Redesigning a minibinder for a YbhB/YbcL family protein

The target is a YbhB/YbcL family Raf kinase inhibitor-like protein.

Target sequence: MLRAALTVAGIVLAGASQPMALHSSDFPASGVIPLPSMATDCGGKNRSPALTWSNAPSGTRSFAIVMHDADAPISGGFYHWVVYNLPAGTQRLAAGVKLAPDQLGDTSLGKAAYYGPCPPPGPAHHYTIAVYALDFARISSSAPLTGPQLEARIGGHALTHATLQGTASHN

Starting minibinder: MTFEEFADEPLEDLEYFNSYFRMFIREVDPDFDPDSDDGESRRRRRRFQREFLELLYRQYLEYLEARR

Predicted starting complex, target first:
Amino acid sequence: MLRAALTVAGIVLAGASQPMALHSSDFPASGVIPLPSMATDCGGKNRSPALTWSNAPSGTRSFAIVMHDADAPISGGFYHWVVYNLPAGTQRLAAGVKLAPDQLGDTSLGKAAYYGPCPPPGPAHHYTIAVYALDFARISSSAPLTGPQLEARIGGHALTHATLQGTASHN
Amino acid sequence: MTFEEFADEPLEDLEYFNSYFRMFIREVDPDFDPDSDDGESRRRRRRFQREFLELLYRQYLEYLEARR
Repeated sequence: MLRAALTVAGIVLAGASQPMALHSSDFPASGVIPLPSMATDCGGKNRSPALTWSNAPSGTRSFAIVMHDADAPISGGFYHWVVYNLPAGTQRLAAGVKLAPDQLGDTSLGKAAYYGPCPPPGPAHHYTIAVYALDFARISSSAPLTGPQLEARIGGHALTHATLQGTASHN
Repeated sequence: MTFEEFADEPLEDLEYFNSYFRMFIREVDPDFDPDSDDGESRRRRRRFQREFLELLYRQYLEYLEARR
């Protein structure tokens, strides 16, 4: 009885793993994105949020990040931040992080940048930040990738991902 | 859908489109006054609008391809 119980408990513990998780010290999950992370058009400072993630699976070779607003009335939504080629050991980005040219893709405005939330006046928009743990080390591209281009390269190569949602409005 | 069809499609949310167009102008030429009404400003605004529509059309095509 005791040996069988320990064996079952050991099997259960060995089979359990913590899911990948994504957090920001700047706002809670489903919370309001703070003004400093909003675009200057909305009175912000256009500072990318601080991000921390954990429990990336073994076999992760790189990370990608996409910040996306599906509420925008644009086909495919609005891509606010497109990041790739983060090294496998990366577990956080500081607020306002400076990224290398080969790590930063184009927003939906056609610039390799972080562009903070600034939804039109009206209902709040929901912004989803996703971090993808990828089974490849690097993307080589002659030009910055767009959000949809990065998502196509991610394809079936994401071992897992985690999301963090925030809201913003403009009156 | 072709670019010409995309660019001519009626906007149900014209006010929302104009908000994003103004964001685009500020990104590409922050010193340009989008409300200026002289002849040169009108010609430059039309060029910006075409550029912005081309950018949105590129995302539309890429979005469809990623869903294919």

All structures and effects described here are computed predictions, and none comes from a binding experiment.

What does Y20K/E27R do to the binder's second helix?

Result: The variant ranks far worse. In the starting design, Y20 lies against the target's A72, P73, I74, F78 and P120, while E27 rests on the target's L109 and Y115. With both substitutions, the binder cannot be placed reliably. A lysine charge plausibly suits that nonpolar patch poorly, but the charge reversal at 27 could also contribute. The starting sequence remains the working design.

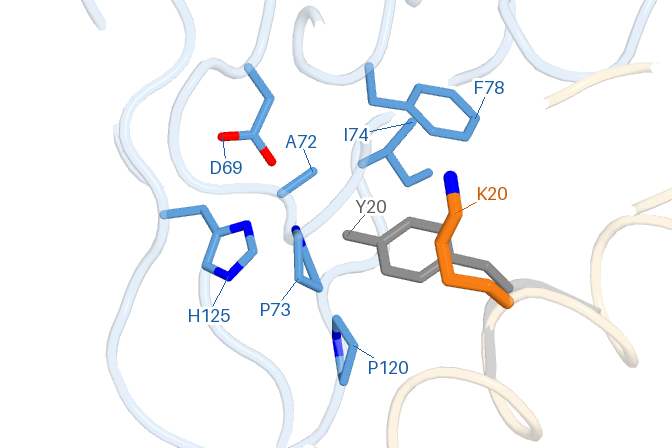
Y20K overlaid on the earlier pose near the target's P73, I74, F78 and P120, with the old side chain gray, the new one orange and target residues blue. Dashes in these pictures mark polar contacts in a single prediction; the text counts only contacts that most of the models share.

How does F52V, in the third helix, fare?

Result: It ranks far worse and is dropped. F52 only grazes the target's L109, yet the valine variant has no dependable binding position. So small a contact hardly explains the loss. The ring may support the binder's own structure, and valine is both smaller and less suited to a helix.

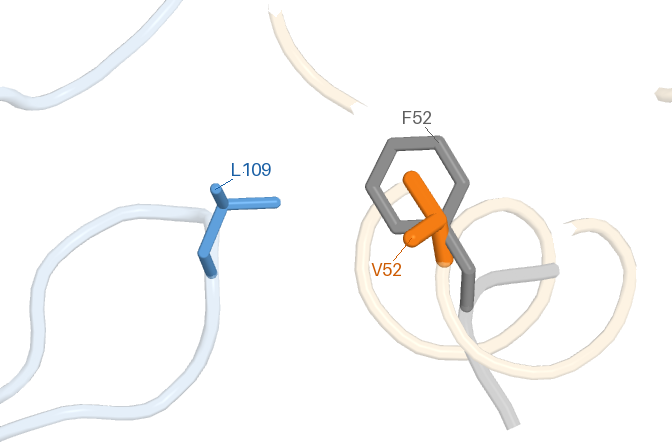
F52V beside the target's L109.

What about F24G, in the second helix?

Result: Predicted binding is weaker, so F24 stays. Phenylalanine and glycine both only skim the target's L109, but other contacts shift. The binder's R26, E27 and L55 lose their packing against the target's D41, L109 and G110, respectively, while its F6, F52 and L56 gain contacts with the target's S75, L109 and S108. This suggests that F24 helps position the helices.

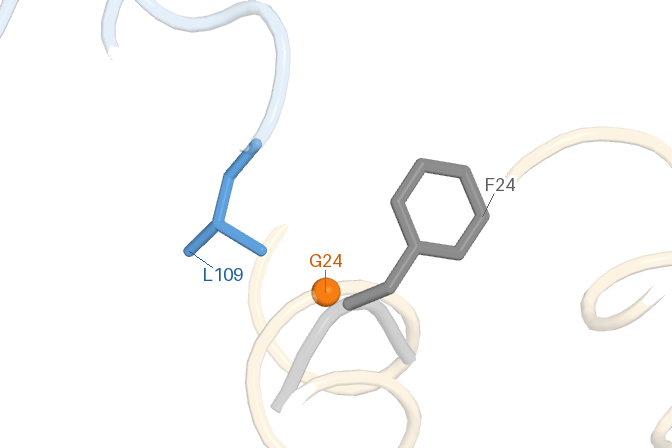
F24G beside the target's L109.

What happens with S19W, also in the second helix?

Result: This step ranks better. Serine touches only the target's P120. Tryptophan spreads across the target's P119, P120, P121 and H170 and forms a hydrogen bond with the backbone of C118. Proline rings make good partners for a flat aromatic surface, and the indole NH can donate a hydrogen bond, which probably explains the gain. S19W joins the working design.

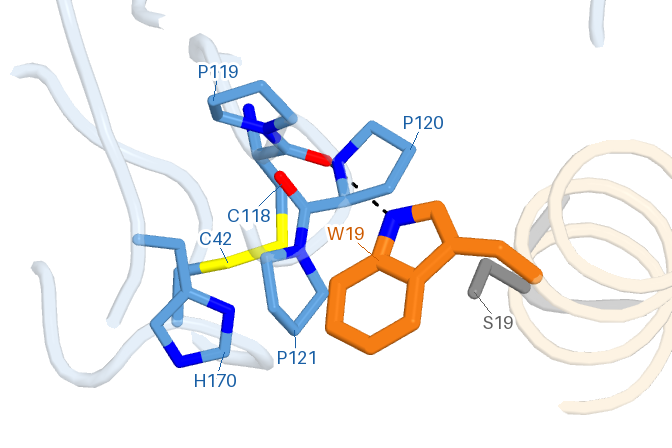
S19W with the target's C118, P119, P120, P121 and H170.

How does F52L compare with the working design?

Result: The substitution is predicted to be harmful and is not kept. Leucine brushes the target's L109 just as phenylalanine does, and the binder's W19 adds packing against the target's C118, so the contacts do not explain the decline. Leucine costs less than valine did, which hints that bulk matters here.

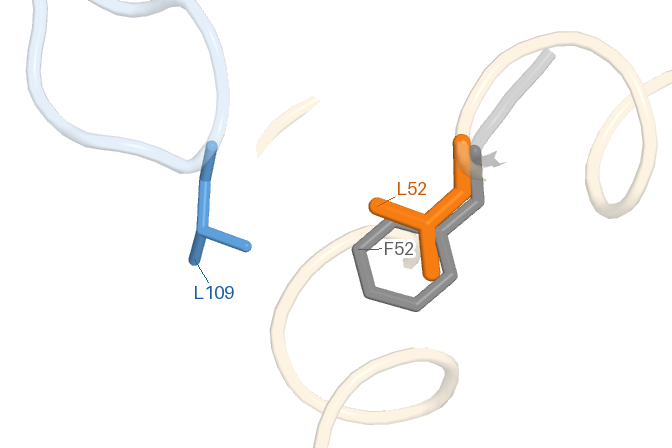
F52L next to the target's L109.

What is the effect of E62Y, further along the third helix?

Result: The variant is predicted to bind more weakly, and E62 stays. Glutamate hydrogen bonds to the target's T146 and Q149 and lies against both, as well as P148. Tyrosine keeps the P148 contact and a bond to Q149 but loses T146. A carboxylate seems better shaped to bridge the two polar side chains.

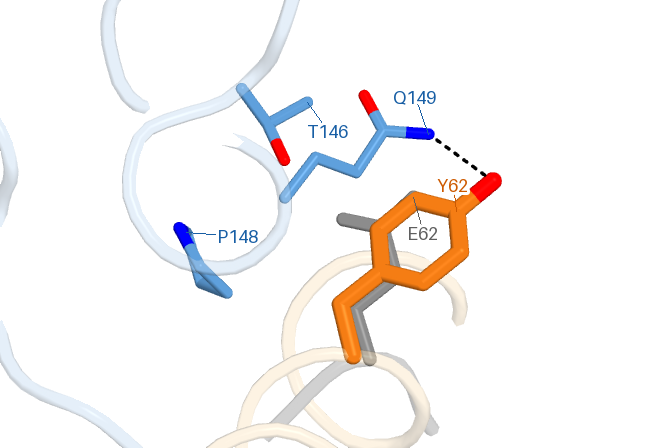
E62Y with the target's T146, P148 and Q149.

What does L56Y do in the same helix?

Result: It ranks worse and is set aside. Both leucine and tyrosine sit against the target's I74, so the larger side chain gains no new partner. The contacts give no clear cause, though a compact aliphatic group may fit this spot more easily than a ring with a polar tip.

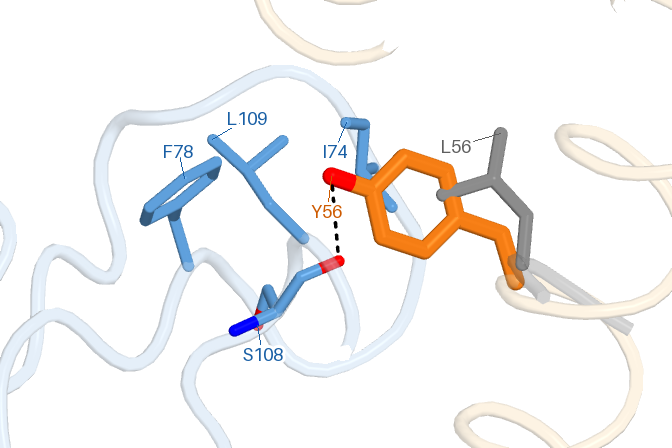
L56Y among the target's I74, F78, S108 and L109.

How does the third helix respond to L55P/Y63K?

Result: The pair ranks far worse and is discarded. In the working design, L55 covers the target's L109 and G110, and Y63 rests on the target's G76. The variant's position on the target is uncertain. Proline within a helix removes a backbone hydrogen bond and tends to cause a kink, making it the likelier cause, although replacing a ring with lysine may hurt too.

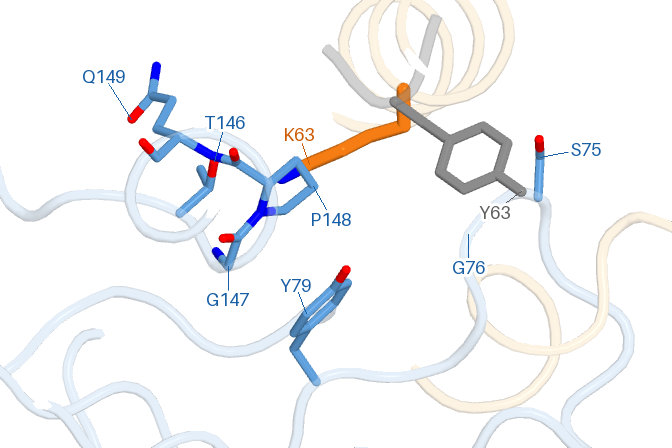
Y63K overlaid on the earlier pose near the target's G76, Y79 and P148.

What happens with Y20V?

Result: The substitution is predicted to be harmless but no help, so Y20 stays. Tyrosine reaches the target's P73, I74, F78 and P120, whereas valine reaches only F78. The binder's D13 picks up the target's P73, and its Y16 picks up A72 and I74, while its M23 and L56 lose some contacts. Neighbors apparently can cover for a smaller nonpolar residue at 20.

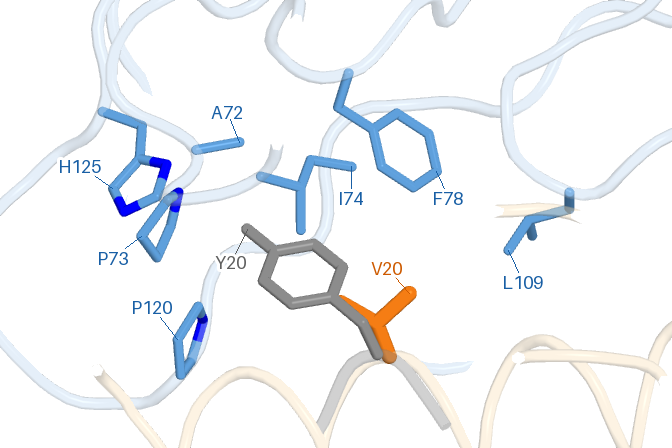
Y20V among the target's P73, I74, F78 and P120.

How does M23I/Q59H, spanning the second and third helices, fare?

Result: Predicted binding is weaker, and neither substitution is kept. M23 touches the target's F78, L109 and Y115, and isoleucine trades F78 for C118. Q59 hydrogen bonds to the target's S108 and the backbone of S75 and G77, and leans on Y79. Histidine touches S108 and T146 without those bonds. The binder's E27 also comes close to the target's D41, another negative charge. Any of these changes could contribute.

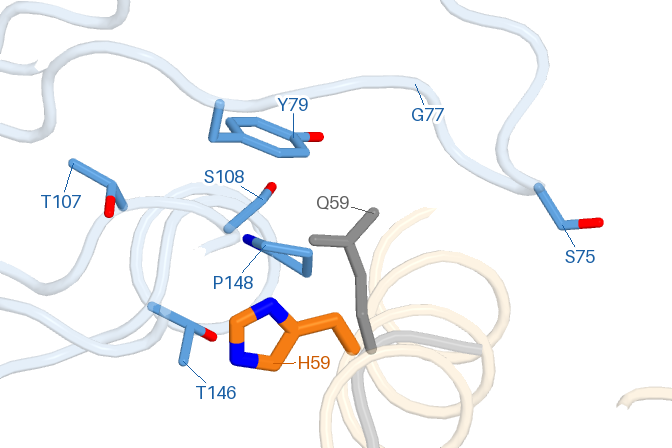
Q59H with the target's S75, G77, Y79, S108 and T146.

What comes of F24L/A66V?

Result: This variant ranks far worse and is dropped. Leucine at 24 grazes the target's L109 as phenylalanine does. Near the end of the third helix, valine at 66 keeps alanine's contact with the target's A152 and adds P148. These contacts do not account for such a large loss, which may arise within the binder.

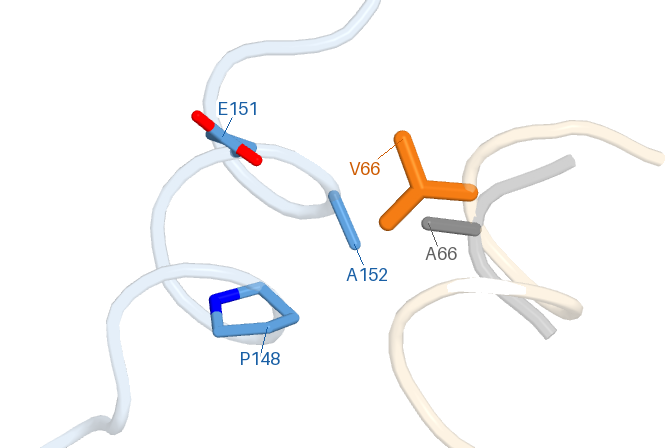
A66V with the target's P148, E151 and A152.

And what about Y63W/A66V?

Result: The ranking is about the same, and the working design is unchanged. Tryptophan lies on the target's G76 as tyrosine does, valine reaches the target's P148 and E151 as well as A152, and the binder's W19 adds packing against the target's C118. The extra contacts bring no net benefit. Since A66V is tolerated here, suspicion for the previous step falls on F24L, although neither was tested alone.

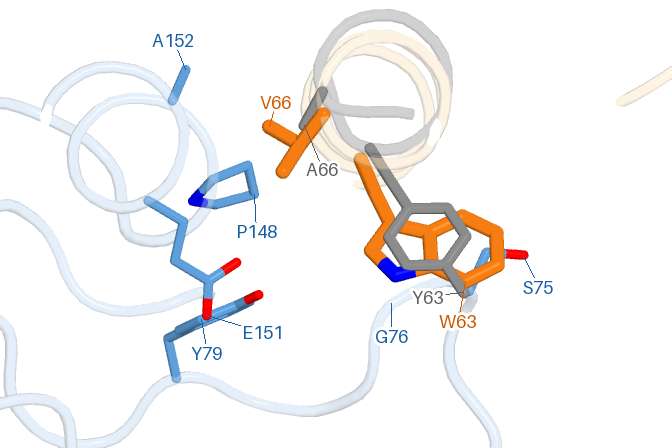
Y63W/A66V with the target's G76, P148, E151 and A152.

What does M23Q/Q59M do?

Result: Predicted binding is essentially unchanged, and the pair is not adopted. Glutamine at 23 gives up the target's F78, keeps L109 and Y115, and hydrogen bonds to Y115 and the backbone of C118. Methionine at 59 loses glutamine's hydrogen bonds but nestles against the target's Y79, S108, T146 and P148. The binder's F24 and F52 also settle onto the target's L109. Gains may offset losses, and in this combination the bonds at 59 are dispensable.

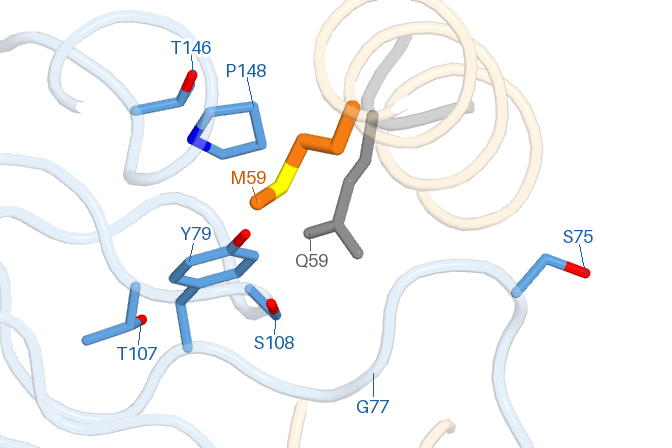
Q59M with the target's Y79, S108, T146 and P148.

How does L56E fare?

Result: It ranks far worse, so L56 stays. Leucine rests on the target's I74, while the glutamate variant has no reliable placement. Putting a carboxylate against a hydrophobic side chain is probably costly. Taken with L56Y, this suggests that the position prefers a medium-sized nonpolar residue.

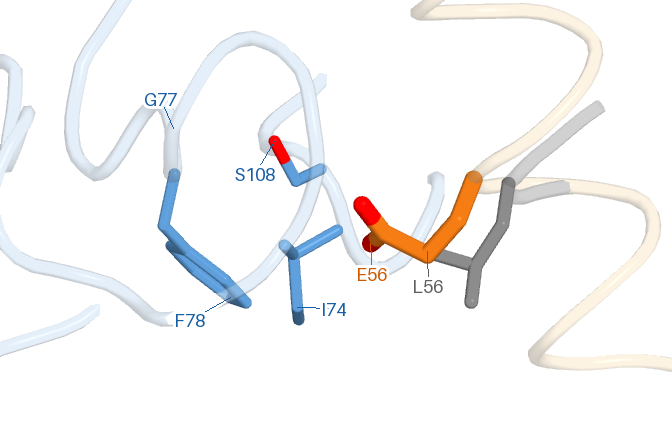
L56E near the target's I74, G77, F78 and S108.

What is the effect of R26G, in the second helix?

Result: The step is predicted to be neutral and is not carried forward. Arginine lies against the target's D41 and forms a salt bridge with it, whereas glycine makes no lasting contact. The bridge appears to add little, perhaps because water competes well for both charges.

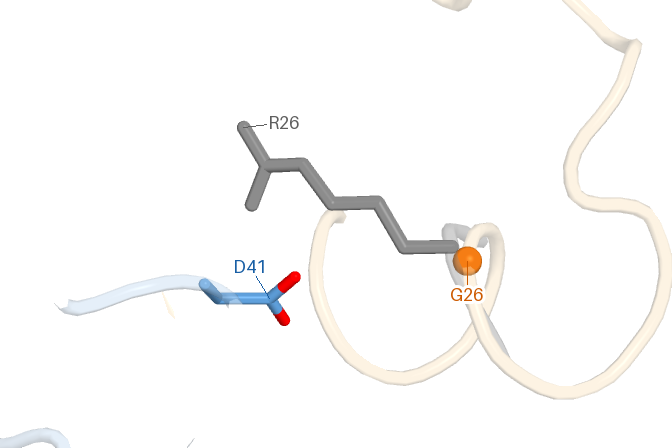
R26G near the target's D41.

What happens with E27Q/R67H?

Result: The variant is predicted to bind more tightly. E27 rests on the target's L109 and Y115, while glutamine hydrogen bonds to the backbone of L109 and touches K111. Its amide can donate a bond that a carboxylate cannot, and it removes a negative charge from the vicinity of the target's D41. At the binder's tip, R67 has no stable contact, and histidine just brushes the target's Y79 and E151. The contacts point toward E27Q, but the two effects are not separated. Both substitutions join S19W in the working design.

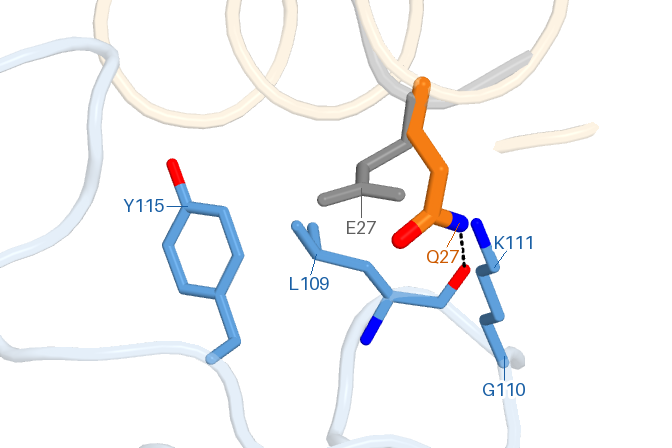
E27Q with the target's L109, G110, K111 and Y115.

How does F52A/Q59E compare with this working design?

Result: It ranks far worse and is discarded, and the binder docks differently. Alanine loses phenylalanine's light touch on the target's L109. Glutamate at 59 meets the target's P73 in place of glutamine's partners S75, G77, Y79 and S108. Shrinking residue 52 has been costly before, and glutamate lacks glutamine's hydrogen bond donor, so either could be responsible.

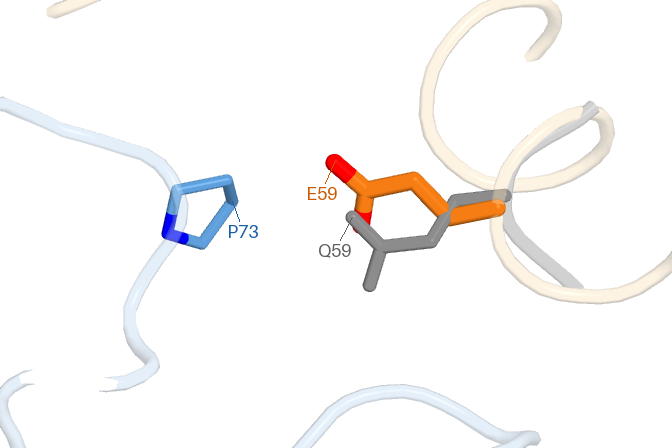
Q59E and the target's P73, with the earlier binder overlaid on the variant's pose.

What about F52W?

Result: It ranks about level with the working design, so F52 stays. Tryptophan makes fuller contact with the target's L109 than phenylalanine does, without a net gain. Both aromatics serve where smaller residues fall short, which fits a role in filling space and supporting the binder's helices.

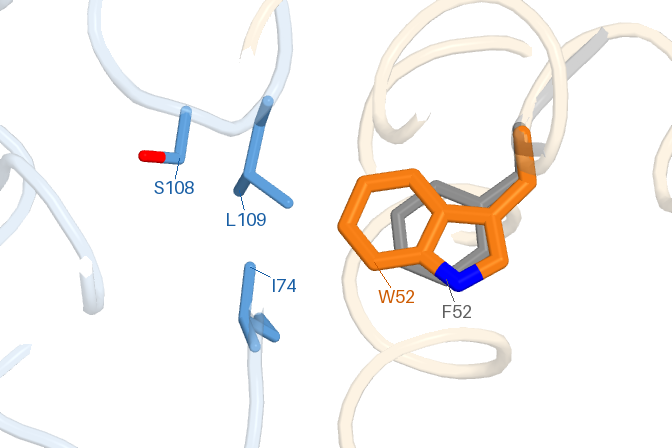
F52W with the target's I74, S108 and L109.

What does F6L/Q59Y do?

Result: Predicted binding is weaker, and the pair is dropped. In the first helix, F6 skims the target's S75, and leucine loses that contact. Tyrosine at 59 lies against the target's Y79, S108, T146 and P148 and keeps a hydrogen bond to S108, but loses those to the backbone of S75 and G77. Methionine was tolerated without these bonds, so the rigid ring or the loss of F6 may matter more.

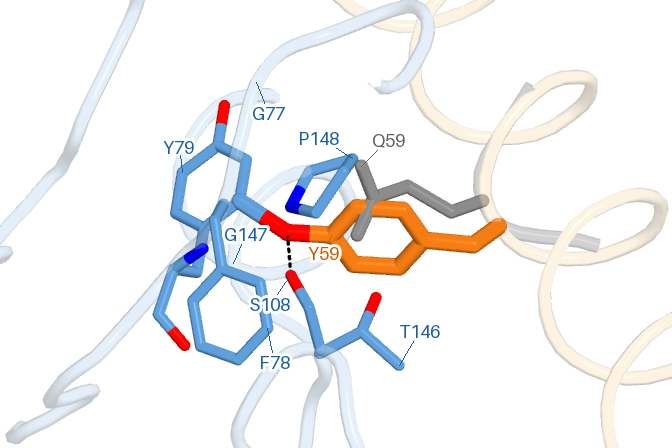
Q59Y with the target's G77, Y79, S108, T146 and P148.

The best design overall carries S19W/E27Q/R67H. It ranks better than the start, and its interface is predicted with confidence.

Final sequence: MTFEEFADEPLEDLEYFNWYFRMFIRQVDPDFDPDSDDGESRRRRRRFQREFLELLYRQYLEYLEAHR

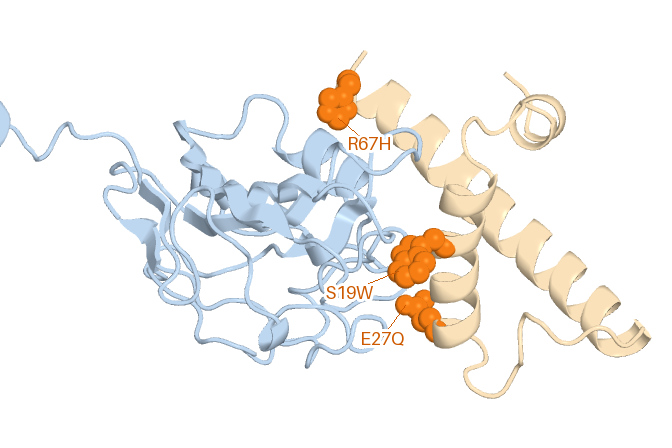
The final complex, with the target pale blue, the binder pale orange and the side chains that differ from the start as orange spheres.

The predictions favor a binder that presents two helices to this target's loops. On the second helix, they favor tryptophan at 19 against the target's P119 to P121, the one substitution that helps on its own. The binder's Y16, Y20 and M23 cover the nonpolar surface around the target's P73, F78 and L109, with valine tolerated at 20. Glutamine at 27, paired with histidine at 67, is preferred and bonds to the target's L109 backbone. The salt bridge from the binder's R26 looks optional.

On the third helix, the predictions favor leucine at 56 against the target's I74 and glutamate at 62 to bridge the target's T146 and Q149. The binder's L55 and Y63 cover the target's L109 and G76. Position 59 does best with a flexible, uncharged side chain: glutamine, or methionine when paired with Q23. Phenylalanine at 24 and a large aromatic at 52 are favored even though they hardly meet the target. The changes to avoid are shrinking those two residues and putting a charge at 56, and probably also charges at 20 or 59, rings at 59 and proline within the helix.